# Nanobody mutants against a bacterial chagasin-domain protein

The starting design was a 123-residue nanobody (VHH) that sat with all three CDRs against its target, a bacterial proteinase inhibitor I42 chagasin domain-containing protein. Binding was never measured; all structures and outcomes here were computed predictions.

Target sequence: MLRRAIFLALLLAPPAQAAETLRLNPGASTTLRLKENLSTGYSWRLDTAASESLDRVAVSDGGHKRGAEMPGAPGEHVWIIKGVAPGAATIAFAYQRPWEPAPVETRRVEVVVAPR

Starting design: DVQLVESGGGLVQPGGSLRLSCAASGFTSNSYFMGWFRQAPGKEREFIGGIFVSNGNTYYAVSVKGRFTISRDNSKNTLYLQMNSLRPEDTAVYYCAAKYWGYGSSGGTFDYWGQGTLVTVSS

Computed backbone of the complex, before any changes:
């Protein structure tokens, strides 16, 4: 009688790259600040085509806030994110110049809107 | 709708200067980037410089930096390109273009284009 030893190697997947996750109640808001330097021609834009389930949230453009009162100083793009409907959304942002075909940086933010 | 009309092209000698104008109409906000492009015969269209309407910040391609200046007259809704120290390689059709750069903008091509104005730099 052959003894069959089955060795099961559990290969642990590497941990997923940590995604930024925001948790909101319906009607609650939070602020997201993304560093940007407008003197370079780069700015953050909301990439609706790369976003998912944007009907779960309301994303408002709070504009650029300067960090220092000097020409060329970096600042932040302010985004206001409000929970609208229960579920998960992915908000994609692109850091890009209008005259260049592709962004140089992207950011994805997951938003979980709690049940009522 | 946004409409763009270029003018001021012509023949100029090497080392000379020329000023192009782009009359713009139909903007409903200041959330636009306005740019100048050029296309030489047999070449792809090239970005040469532009301006954010909302804050007036200007940007230039390396090939023209220090020789070309972009400005805008808000009262006339007109974009200018001042070209100095012109070279034969600056010979091209020059286009004015505009791209919406507000909430929900896309990363694609420019939304509006003028018809172009020819600049010839030759002795």
């Amino acid at each position: 009688m052959l003894r069959r030893a089955i060795f099961l190697a559990l290969l642990l997947a590497p941990p997923a790259q940590a995604a930024e996750t925001l948790r909101l109640n319906p009607g609650a808001s939070t602020t997201l600040r993304l560093k940007e330097n407008l003197s370079t021609g780069y700015s953050w834009r909301l990439d609706t085509a790369a976003s998912e389930s944007l009907d779960r949230v309301a994303v408002s453009d709070g504009g650029h806030k300067r960090g220092a009162e000097m020409p060329g100083a970096p600042g932040e793009h302010v985004w206001i994110i409000k929970g609208v409907a229960p579920g998960a959304a992915t908000i994609a942002f692109a850091y890009q110049r209008p005259w260049e075909p592709a962004p140089v940086e992207t950011r994805r933010v997951e938003v979980v809107v709690a049940p009522r | 709708d946004v409409q763009l009309v270029e003018s001021g092209g012509g023949l100029v000698q090497p080392g000379g200067s020329l000023r192009l104008s782009c009359a713009a109409s139909g903007f409903t906000s200041n959330s636009y980037f306005m740019g100048w492009f050029r296309q030489a015969p047999g070449k792809e269209r090239e970005f040469i410089g532009g301006i954010f309407v909302s804050n007036g910040n200007t940007y230039y391609a390396v090939s023209v930096k220090g020789r070309f200046t972009i400005s805008r007259d808000n009262s006339k809704n007109t974009l200018y390109l001042q070209m100095n120290s012109l070279r034969p390689e600056d010979t091209a059709v020059y286009y004015c273009a505009a791209k919406y750069w507000g909430y929900g903008s896309s990363g694609g091509t420019f939304d509006y284009w003028g018809q172009g104005t020819l600049v010839t730099v030759s002795s």

Numbering is sequential along each chain and follows no antibody scheme. Binder F33, F47, F52, K99 and F110 gathered around the target loop bearing P98 and W99. Binder Y59 reached the target's L38–G41 stretch, while CDR3 lay against the strand carrying S43, R45 and L46.

1. S106P replaced a CDR3 serine that only grazed target R45. Predicted binding after S106P was about the same, and the starting design was retained. Proline also just brushed R45, which suggested that this side chain contributed little.

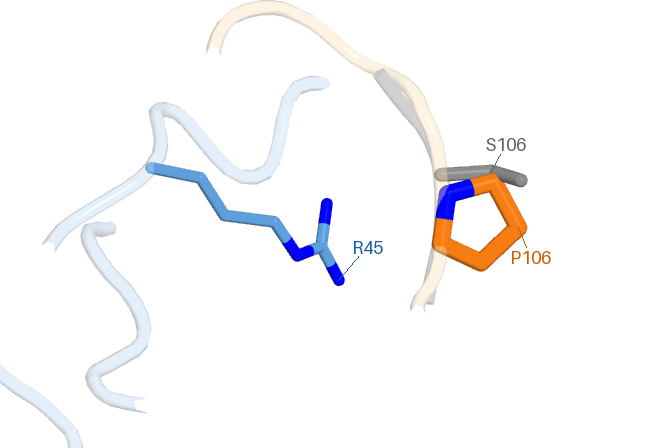
S106P beside target R45, with the old side chain gray, the new one orange and target residues blue. In every panel, a dashed line is a polar contact in that particular model; the text counts only contacts that most of the models share.

2. F52I changed a CDR2 phenylalanine resting against target P98. Should the binder carry F52I, its affinity was predicted to hold roughly steady, and the mutation was not kept. Isoleucine still met P98, so a different hydrophobic side chain apparently sufficed.

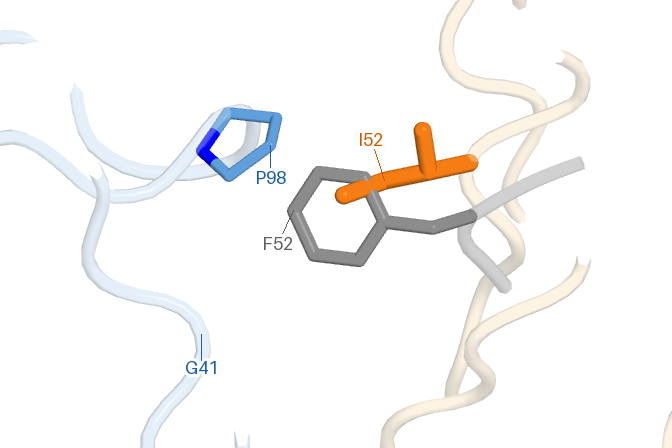
F52I with target G41 and P98.

3. F33L removed a CDR1 ring that lay against target P98 and W99. It was expected to weaken the complex and was dropped. Leucine reached both residues, but binder W101 lost its hydrogen bond to target S43 and its contact with R97. The aromatic ring may have seated the target loop better.

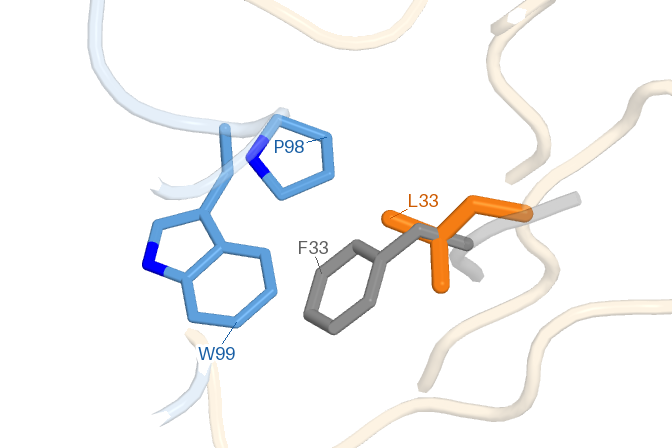
F33L with target P98 and W99.

4. W101A cut back a CDR3 tryptophan that hydrogen-bonded to target S43 and lay across R45, Q96, R97 and P98. W101A in the binder was expected to lower affinity greatly and was discarded. Alanine scarcely reached target W44 and R45, and the binder shifted, probably because nothing filled the ring's place between strand and loop.

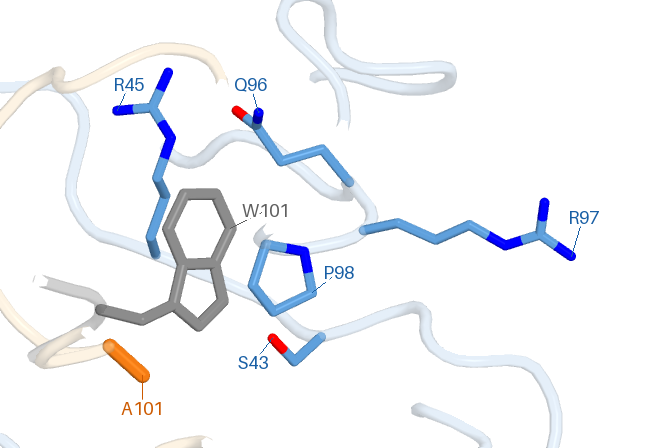
W101A with target S43, R45 and Q96–P98.

5. Y59K replaced a CDR2 tyrosine that hydrogen-bonded to the target backbone at L38 and G41 and contacted T40, G41 and W99. Modelled binding after Y59K was weaker, so tyrosine stayed. Lysine touched target S39–G41 and W99 but bonded to the S39 backbone instead. Its flexible chain was probably a poorer fit than a rigid ring.

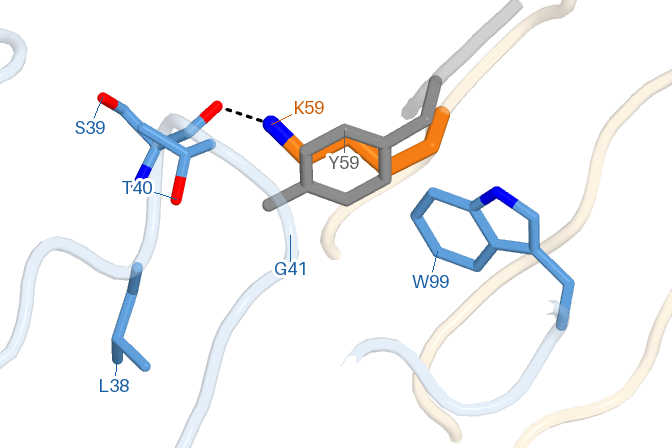
Y59K with target L38–G41 and W99.

6. W101F put a smaller ring in place of the tryptophan spanning target S43, R45 and Q96–P98. With W101F, affinity was predicted to fall, and the mutant was set aside. Phenylalanine covered much of the same surface but lost the S43 hydrogen bond and the R97 contact, suggesting that the indole's NH and breadth both helped.

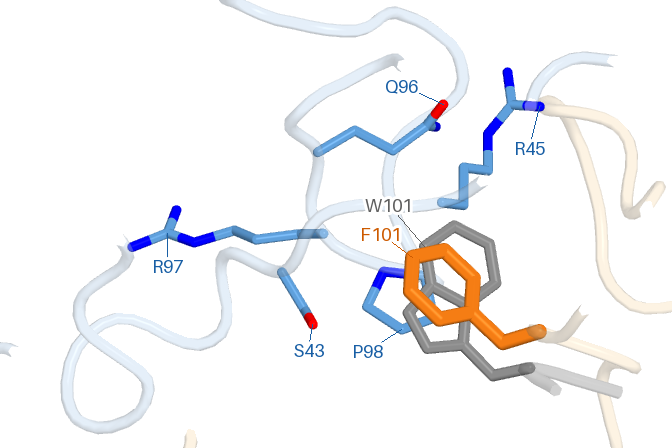
W101F with target S43, R45 and Q96–P98.

7. N55S shortened a CDR2 asparagine in marginal contact with target L38. It was expected to strengthen the complex, and this mutant became the best design so far. Serine was equally marginal, but binder F52 now met target L38 and S43, and binder N57 met L38, although binder Y59 lost its bond to the L38 backbone. The smaller residue may have let CDR2 settle closer.

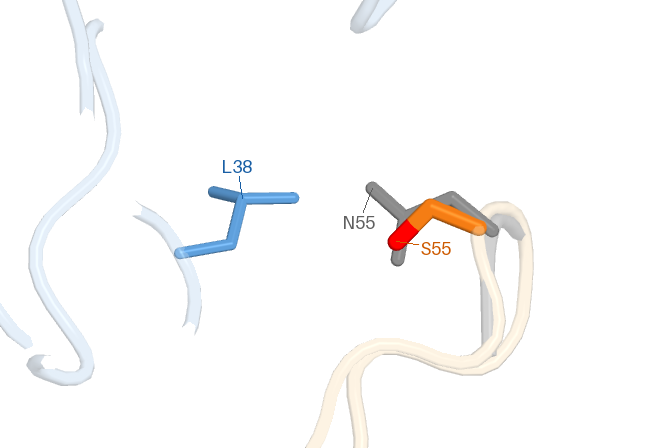
N55S near target L38, with the old binder laid onto the new pose.

8. S105W, made on the N55S design, enlarged a CDR3 serine whose backbone hydrogen-bonded to target R45. The mutation was expected to lower affinity sharply and was rejected. Tryptophan contacted target R45, D47 and Q96 and bonded to Q96 and the L46 backbone, but the binder moved and lost the new CDR2 contacts. Fitting the ring in seemed to cost more than it gained.

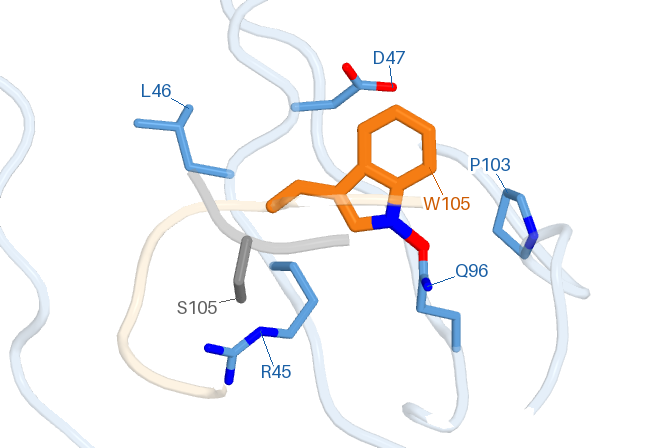
S105W with target R45, L46, D47, Q96 and P103.

9. K99W replaced the CDR3 lysine lying against target P98. Computed binding after K99W was far weaker, so lysine was retained. The new ring reached target R45, Q96 and P98, while binder W101 lost its S43 hydrogen bond and Q96 contact. The two binder tryptophans probably competed for one surface.

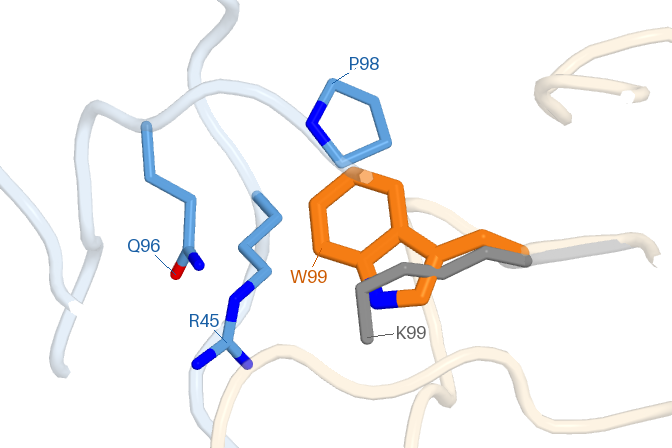
K99W with target R45, Q96 and P98, the old binder overlaid on the new pose.

10. W101S put a small polar residue where tryptophan had bridged target S43, R45 and Q96–P98. Should the binder carry W101S, its affinity was predicted to fall steeply, and the mutation was dropped. Serine only skimmed target W44, D61, H77 and W79. Like alanine, it appeared too small to span the site.

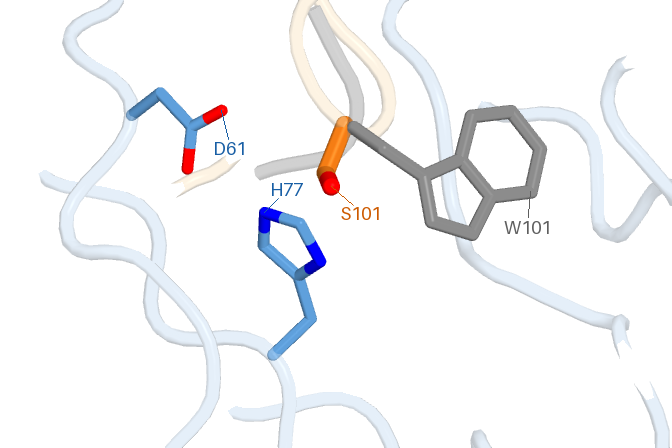
W101S with target D61 and H77, the old binder overlaid on the new pose.

11. G108Y added a ring to a CDR3 glycine that made backbone-to-backbone hydrogen bonds with target P98 and E100. It was expected to weaken the complex severely and was not kept. Tyrosine leaned on target P101, but both bonds disappeared, as did CDR2 packing against L38 and S43. A side chain here likely held the backbones apart.

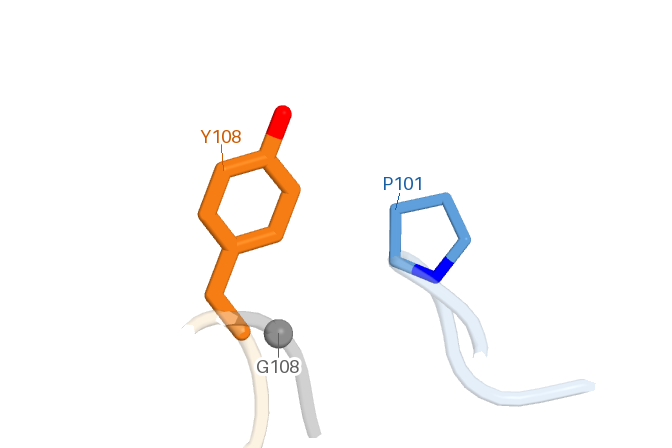
G108Y with target P101, the old binder overlaid on the new pose.

12. W101V substituted a branched aliphatic residue for the tryptophan covering target S43, R45 and Q96–P98. W101V in the binder was expected to lower affinity and was discarded. Valine held only P98, and binder G108 lost its backbone bonds to the target. That remaining hydrophobic contact may explain why valine cost less than alanine or serine.

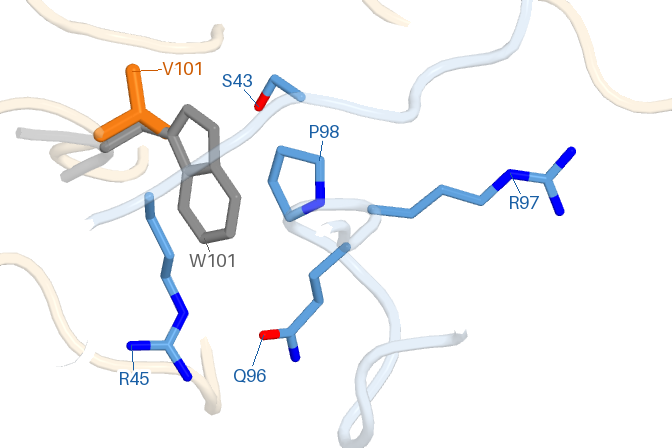
W101V with target S43, R45 and Q96–P98.

13. N57I replaced a CDR2 asparagine resting on target L38. Predicted binding after N57I was stronger, making N55S/N57I the best design so far. Isoleucine kept L38 and added target S39 and R66. A nonpolar side chain plausibly suited the leucine and the aliphatic part of the arginine better than an amide did.

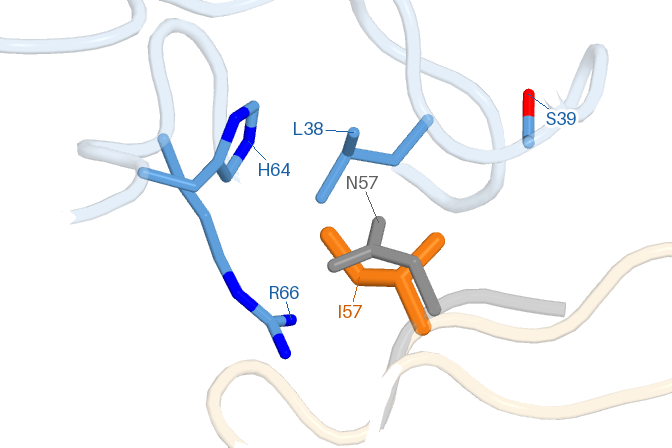
N57I with target L38, S39, H64 and R66.

14. F52E introduced a charge at a CDR2 position that by now contacted target L38, G41, S43 and P98. With F52E, affinity was predicted to fall a long way, so phenylalanine stayed. Glutamate formed a salt bridge with target R45 but gave up the ring's contacts, and binder I57 lost target S39 and R66. The ion pair apparently could not replace hydrophobic packing.

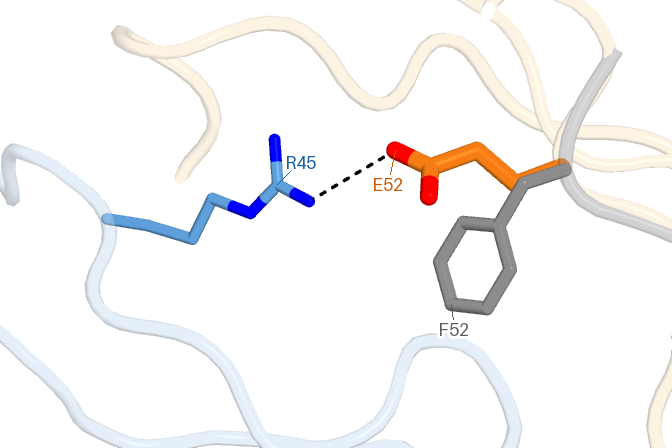
F52E with target R45, the old binder overlaid on the new pose.

15. Y103R changed a CDR3 tyrosine lying on target L46, T48 and V59. It was expected to weaken the complex greatly and was rejected. Arginine kept L46 and hydrogen-bonded to the V59 backbone, but binder G108 lost its bonds to target P98 and E100. A charged group probably suited this largely nonpolar patch poorly and disturbed CDR3.

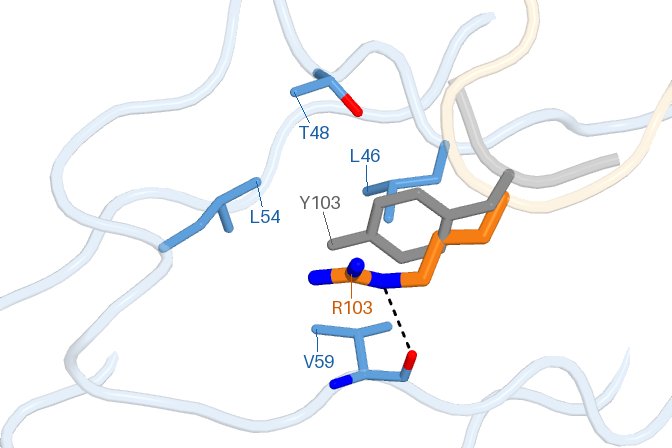
Y103R with target L46, T48, L54 and V59.

16. Y103M exchanged the same tyrosine, on target L46, T48 and V59, for methionine. Y103M in the binder was expected to raise affinity, and N55S/N57I/Y103M became the best design so far. Methionine lay against target V59, S60, D61 and W79, and its backbone bonded to that of L46. The backbones of binder S105 and G107 gained bonds to target Q96, though binder G108 lost its bond to E100. A slim, flexible, nonpolar chain may have let CDR3 fit more closely against the strands.

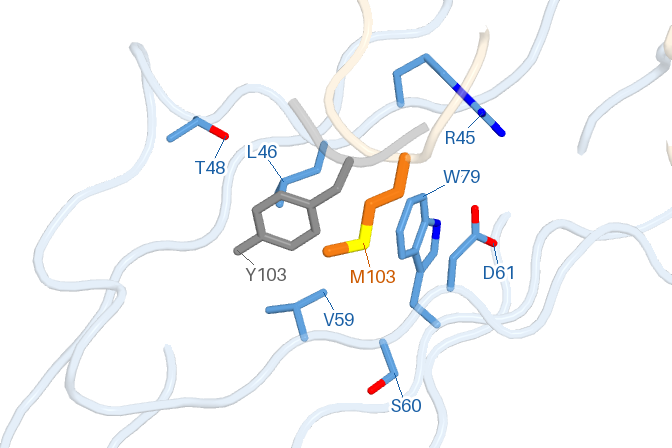
Y103M with target L46, T48, V59–D61 and W79.

17. G108I replaced the CDR3 glycine whose backbone still bonded to that of target P98. Modelled binding after G108I was weaker, and glycine was retained. Isoleucine touched target P101 but lost the P98 bond, and the backbones of binder W101 and G102 lost their bonds to target R45. As with tyrosine, added bulk seemed to obstruct a close backbone approach.

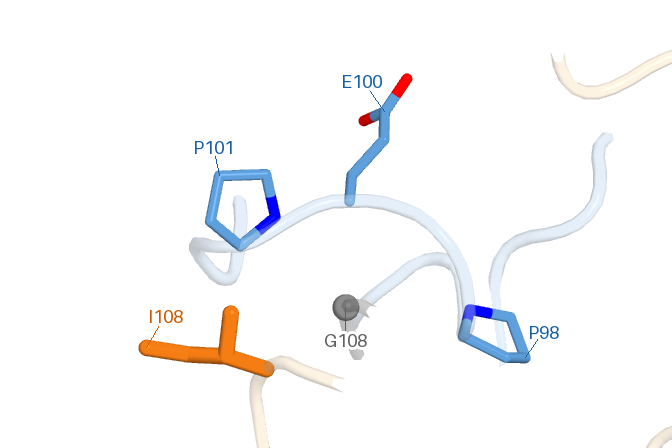
G108I with target P98, E100 and P101.

The best design overall was N55S/N57I/Y103M. It was predicted to bind far better than the starting design, and its interface was modelled with confidence.

Final design: DVQLVESGGGLVQPGGSLRLSCAASGFTSNSYFMGWFRQAPGKEREFIGGIFVSSGITYYAVSVKGRFTISRDNSKNTLYLQMNSLRPEDTAVYYCAAKYWGMGSSGGTFDYWGQGTLVTVSS

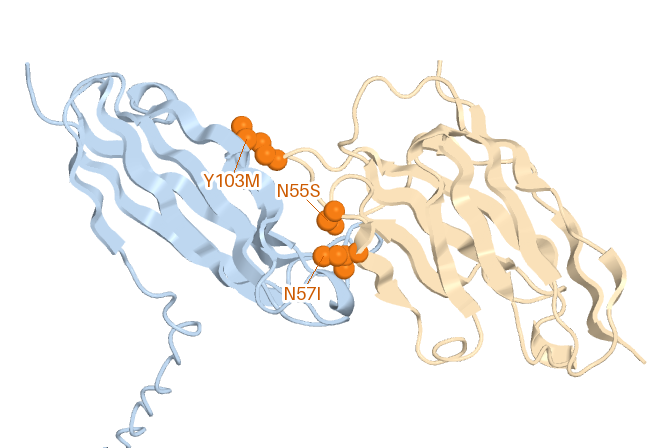
The whole final complex, with the target pale blue, the binder pale orange and the N55S/N57I/Y103M side chains as orange spheres.

The predictions favored a binder that surrounded target P98 and W99 with aromatic residues: F33, F52, Y59 and W101, alongside the untested F47 and F110. Tryptophan at binder position 101 outperformed every replacement, and rings were preferred at 33 and 59, while 52 tolerated hydrophobic isoleucine. Around this core, they favored a small serine at binder position 55, isoleucine at 57 facing target L38 and R66, methionine at 103 facing target V59 and W79, and glycine at 108 for backbone bonding to the target loop. They argued against charge at binder positions 52, 59 and 103, small residues at 101, and added bulk at 99, 105 and 108, even where the new side chain made contacts of its own.